The starting design is a 72-residue minibinder aimed at bacterial CDP-paratose 2-epimerase. All structures here are models, so read every effect on binding as a prediction rather than a measurement.

Target sequence: MIKNKKVLLTGGAGFIGTRICNLLYENNEILIYDNLNRNSIKNTNLLDKTNVKLVQGNILDFNYLKSVIDGFRPNIVIHLAAVAGIDTVIKNPVTTMKVNMIGTYNILEAVKNLNLDSASNAERH

Starting binder: SPRIEAIAEQQLDSIISVVEDKGGEDDGPVFVLSVPVIDPDDVPDEEDREILEKADEKLIERIIERAEEYDS

The predicted pose of the binder on its target:
């Protein structure tokens, strides 16, 4: 049982992310990061929960993603790399992997030095 | 269709998990799961959508299982 964790769900407003959020929110703090191209979570009451928050953003925007990750300090990141459609995945598997890899790379870079980045901010520039 | 079933199987095989060091002394590492997904709402054929929804239930179980393994 996952509990007392800070969970970042990137791509979390879609079908899978909404279901993961519904399974975890009672015992954890959830931050959803999504560009809202798909917005299944609007059909739920999950955003009414005090321990569920939504931030609209693009995983490819590293600076914004980093600022969100710095503020939230997640224990767990679940990156749901949604692709444009089933034909795109079948027809262009290499392209699908590249988009997923860039998002994953940005997350890994953002979490890599969380404590060191906090020390830099304390130095006032 | 067989195409959707192949994609559903590929999703389960494509889960990547990484434990990333935060670089400091006070916090534990961050567990990162990367999962390529297709939203069933993007699938127009009803039979294919149902297949993908069932596969997504398994995918969600696997995601939670991987995160629990990290926590232990």
């Amino acid at each position: 049982m996952i509990k007392n964790k800070k969970v970042l769900l990137t791509g979390g407003a879609g079908f899978i992310g909404t279901r993961i959020c519904n399974l975890l929110y009672e015992n954890n703090e959830i931050l959803i990061y999504d560009n809202l191209n798909r917005n299944s979570i609007k059909n739920t009451n999950l955003l009414d929960k005090t321990n569920v928050k939504l931030v609209q953003g693009n995983i490819l925007d590293f600076n914004y993603l980093k600022s969100v990750i710095d503020g939230f300090r997640p224990n767990i990141v679940i990156h749901l790399a949604a692709v444009a459609g089933i034909d795109t995945v079948i027809k262009n598997p290499v392209t699908t992997m590249k988009v997923n890899m860039i998002g994953t790379y940005n997350i890994l870079e953002a979490v890599k030095n969380l404590n060191l980045d906090s020390a830099s901010n304390a130095e006032r520039h | 269709s067989p195409r959707i079933e192949a994609i559903a199987e590929q999703q389960l095989d494509s889960i990547i998990s990484v434990v990333e060091d935060k670089g400091g002394e006070d916090d534990g590492p961050v567990f990162v799961l990367s999962v390529p997904v297709i939203d069933p709402d993007d699938v127009p054929d009803e039979e294919d959508r149902e297949i993908l929804e069932k596969a997504d239930e398994k995918l969600i179980e696997r995601i939670i299982e991987r995160a629990e393994e990290y926590d232990s």

The binder's second strand, around F31 to V37, pairs through backbone hydrogen bonds with the target's N75 to V83. Its second helix lays I60, I63 and I64 against the target helix bearing I16, I20 and L24, while its first helix reaches target I86 and I90. Replacements always refer to the binder, and each variant is built on and compared with the incumbent, the best design so far.

## Variant 1

Q: What does K22Y+V37R+I64Q+E68W do?

A: Predicted binding is far weaker. At the strand's end, V37 packs against target I16, L80 and A82, whereas arginine loses that packing and the backbone bonds to target A81 and V83. A long, charged side chain probably suits this nonpolar spot poorly. Q64 also gives up target L24, so the cause may be shared.

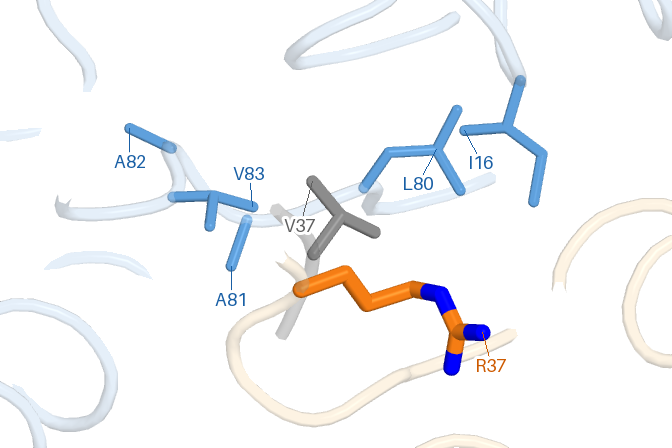
Binder V37R near target I16 and L80 to V83, with the old side chain gray, the new one orange and target residues blue. Throughout, dashed lines are the polar contacts of just the one model drawn; the description keeps to bonds found in a majority of the models.

## Variant 2

Q: How does G23W+V32F+L33W+I38Y fare?

A: It ranks far worse. Loop residue W23 finds target V111 and K112, but the binder shifts. On the pairing strand, F32 leaves target V77 and L108, and W33 loses the backbone bond to target V77. Neighboring aromatic rings may be too bulky here.

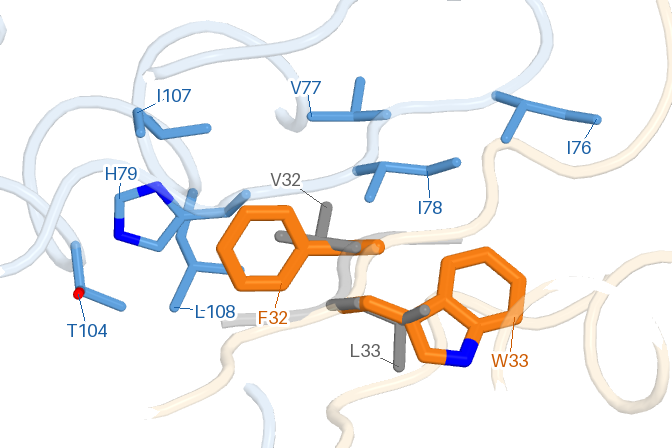
V32F+L33W beside target I76 to H79, T104, I107 and L108.

## Variant 3

Q: What follows from K22S+S34G+L59Q+A67Y?

A: It is predicted to bind far worse. The model cannot place it reliably, so no new contacts explain the result. Glycine removes the hydroxyl with which S34 bonds to target N100 and T104 and may loosen the strand, but that is conjecture.

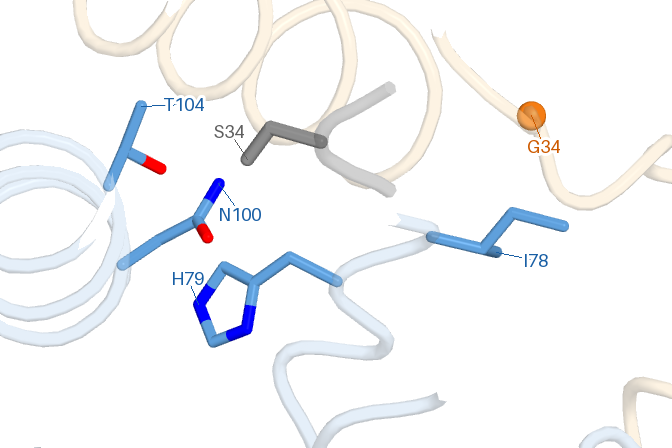
S34G, laid onto the incumbent's pose, near target I78, H79, N100 and T104.

## Variant 4

Q: Where does D21F+K22Y+S34F+I63L stand?

A: It is predicted to bind more weakly. Loop residue F21 gains target L108, V111 and K112, but binder V18 and E20 lose their packing on that helix. F34 trades serine's hydrogen bonds for nonpolar contact, while L63 keeps its predecessor's partners. The new packing seems insufficient to repay the losses.

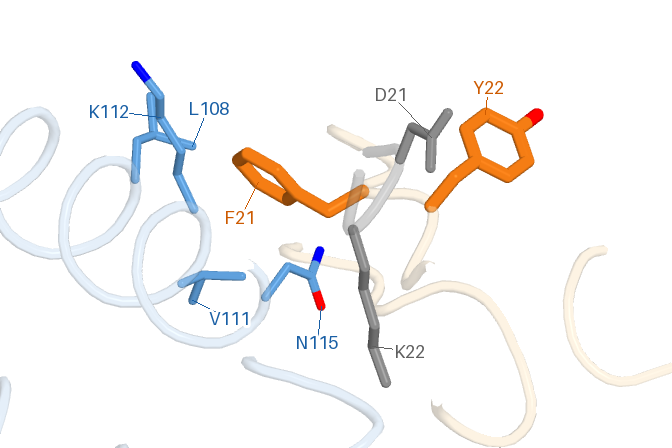
D21F+K22Y near target L108, V111, K112 and N115, with the old binder laid onto the new pose.

## Variant 5

Q: What comes of P36L+D39E+I63Q+A67F?

A: This variant ranks far worse. Loop residue E39 reaches target G14 and R38, and F67 adds target K5 and I76. However, polar Q63 abandons target I20 and I78. Losing that hydrophobic link between helix and target is a plausible cause.

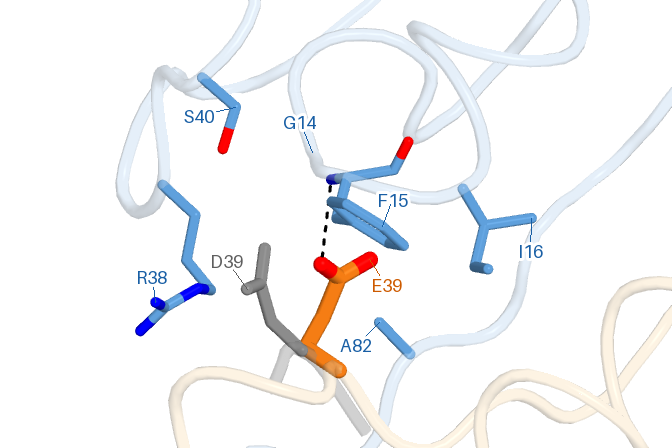
D39E among target G14, F15, I16, R38, S40 and A82.

## Variant 6

Q: How does F31L+L33I+D56N+A67V compare?

A: Predicted binding is stronger, and this becomes the incumbent. L31 and I33 preserve the strand's backbone bonds. L31 and helix residue V67 both gain target I76, while N56 keeps target I16 but leaves F15. Modest aliphatic side chains may fit well around target I76, though no replacement is tested alone.

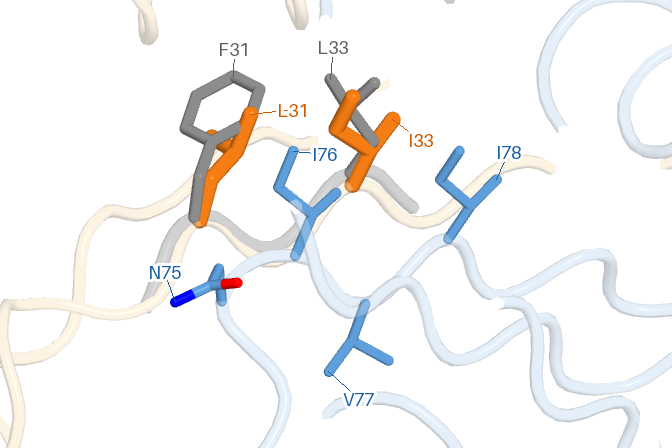
F31L+L33I along target N75, I76, V77 and I78.

## Variant 7

Q: What happens with I7L+P36V+P40Y?

A: It ranks about the same, so the incumbent stays. In the first helix, L7 retains target I90 and swaps V89 for I86. V36 touches target N100 as proline does, while Y40 only grazes target F15. These changes may be minor or may cancel.

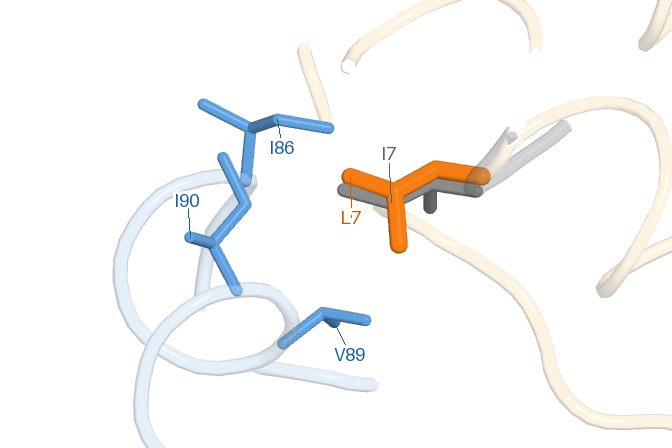
I7L facing target I86, V89 and I90.

## Variant 8

Q: What is the effect of P2F+I38W+V67N+E68R?

A: It is predicted to bind far more weakly. The binder adopts another pose, with F2, near its amino terminus, on target V77, V111 and L114. N67 and R68 lose the second helix's hold on target M1, I2 and I76. The exposed phenylalanine may encourage a competing arrangement.

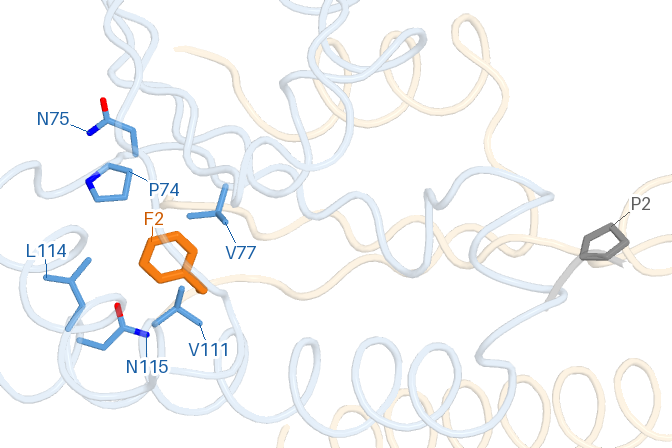
P2F near target P74, N75, V77, V111, L114 and N115, with the old binder laid onto the new pose.

## Variant 9

Q: How does S14H+N56L+I60S+I64T turn out?

A: Predicted binding is weaker. I60 covers target I16, R19 and I20, and I64 covers target L23 and L24. Serine and threonine merely brush these residues, probably being too short and polar for this largely hydrophobic face. H14 makes no lasting contact.

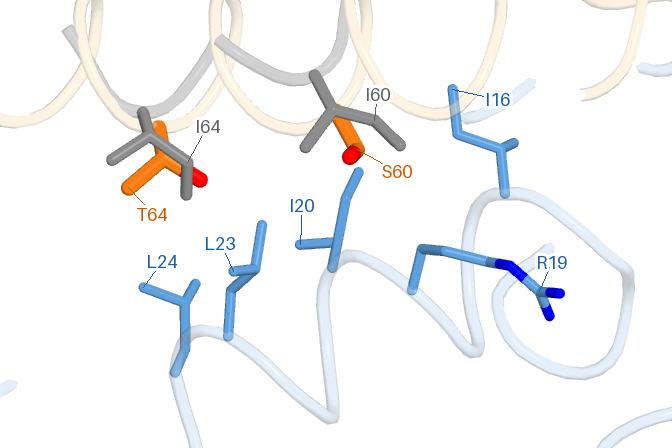
I60S+I64T opposite target I16, R19, I20, L23 and L24.

## Variant 10

Q: What does D21I+V32I+I64L+E68F change?

A: It ranks worse. I21 and I32 add packing on target V111, and L64 keeps its partners. Meanwhile, F68 loses glutamate's hydrogen bond to the target M1 backbone, binder K22 loses its bond to target P74, and binder L31 leaves target I76. Those losses may outweigh the added packing.

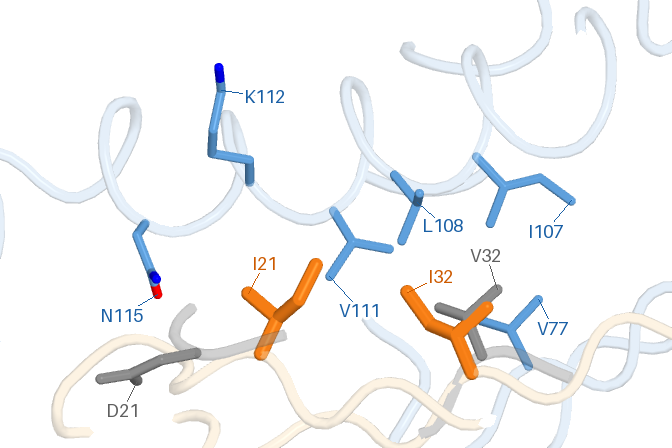
D21I+V32I near target V77, I107, L108, V111, K112 and N115.

## Variant 11

Q: What results from D27E+I33G+V37I+D39E?

A: Predicted binding is far weaker. The pose shifts, and both G33 and I37 lose their backbone bonds to the target. Loop residue E27 also lacks aspartate's salt bridge with target R73. Flexible glycine in mid-strand could undermine the pairing, and isoleucine may crowd its end.

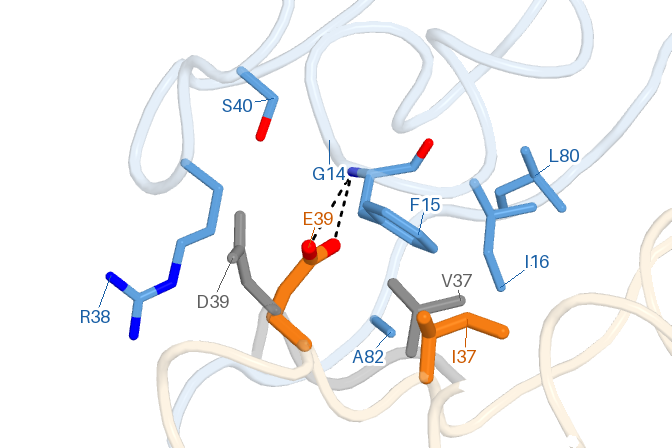
V37I+D39E near target G14, F15, I16, R38, S40, L80 and A82.

## Variant 12

Q: Where does K22R+I38L+D39E land?

A: It is predicted to bind better and becomes the incumbent. R22 keeps the bond to target P74, and L38 moves from target I86 and V89 to G85. Where D39 only grazes the target, the longer E39 packs on target G14 and R38 and bonds to the F15 backbone. That reach may help, but D39E also appears in variants 5 and 11, so it guarantees nothing.

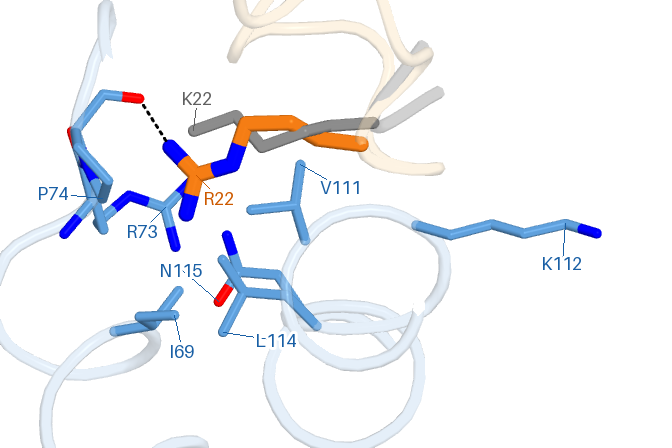
K22R near target I69, R73, P74, V111, K112, L114 and N115.

## Variant 13

Q: How does S34T+P36S+E53L+D71A perform?

A: Predicted binding is essentially unchanged, and the incumbent remains. T34 lacks serine's bond to target T104, and A71 loses the salt bridge to target K5, while helix residue L53 gains target F15. Either these polar contacts are dispensable or the new packing offsets them.

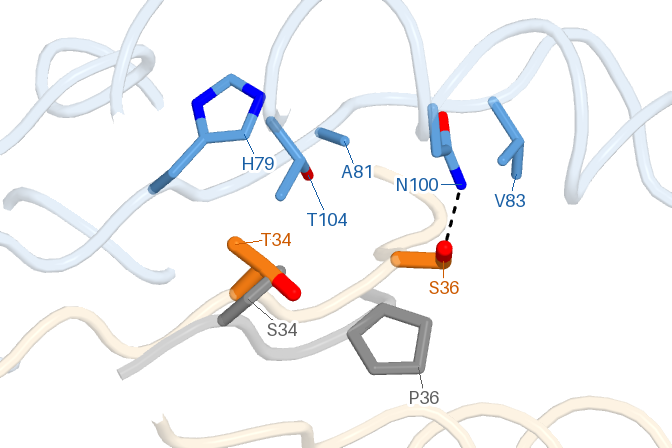
S34T+P36S near target H79, A81, V83, N100 and T104.

## Variant 14

Q: What about S34T+V67I+D71V?

A: It ranks roughly level and is not carried forward. Here T34 keeps the bond to target T104. I67 adds target I78 to I2 and I76, and V71 touches target K5 without a salt bridge. Position 67 apparently has room for a slightly larger aliphatic group.

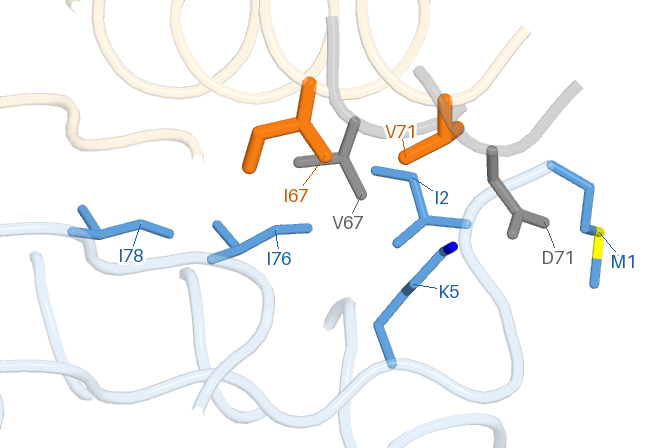
V67I+D71V against target M1, I2, K5, I76 and I78.

## Variant 15

Q: What does R22K+E57I+L59Y bring?

A: It is predicted to bind far worse. K22 loses the bond to target P74, and helix residue I57 forfeits glutamate's salt bridge with target R19, although Y59 gains target I16. Earlier incumbents also carry K22, so the contacts only partly explain so large a drop.

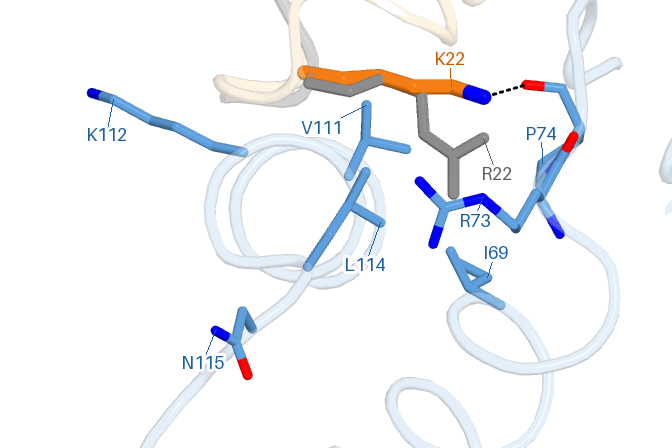
R22K near target I69, R73, P74, V111, K112, L114 and N115.

## Variant 16

Q: What is the outcome of V18I+I33W+V35F+D42N?

A: It ranks far worse. W33 and F35 lose the central backbone bonds to target V77, H79 and A81, and the pose shifts. Neutral N42 also drops the salt bridge with target R38. As in variant 2, bulky rings appear to disturb the strand pairing.

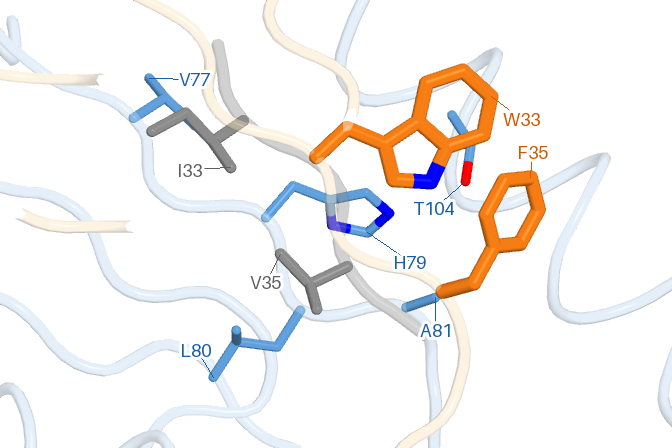
I33W+V35F near target V77, H79, L80, A81 and T104.

## The resulting design

The best design is variant 12, which carries K22R+F31L+L33I+I38L+D39E+D56N+A67V. It is predicted to bind far more tightly than the start, with a confidently modeled interface.

Final binder: SPRIEAIAEQQLDSIISVVEDRGGEDDGPVLVISVPVLEPDDVPDEEDREILEKANEKLIERIIERVEEYDS

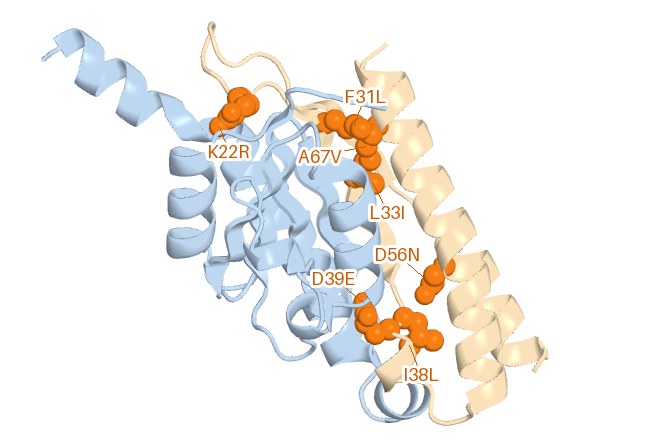
The final complex, with the target pale blue, the binder pale orange and side chains that differ from the start as orange spheres.

## What this target wants

Because replacements come in groups, single-position preferences are inferences. The predictions favor an intact binder strand paired with target N75 to V83, carrying aliphatic L31, V32, I33, V35 and V37, with serine or threonine at 34. They also favor a hydrophobic face on the second helix: I60, I63 and I64 against target I16, I20, L24 and I78, and valine or isoleucine at 67 against target I2 and I76.

Around this core, the favored design sets binder D27, D42 and E57 opposite target R73, R38 and R19. Binder R22, E39 and E68 bond to the target backbone at P74, F15 and M1, while position 71 seems tolerant.

The predictions disfavor glycine or added aromatic bulk in the pairing strand, side chains larger than valine at 37, and polar residues on the helix's packing face. Extra hydrophobic contact at the edges does not appear to rescue a disturbed core.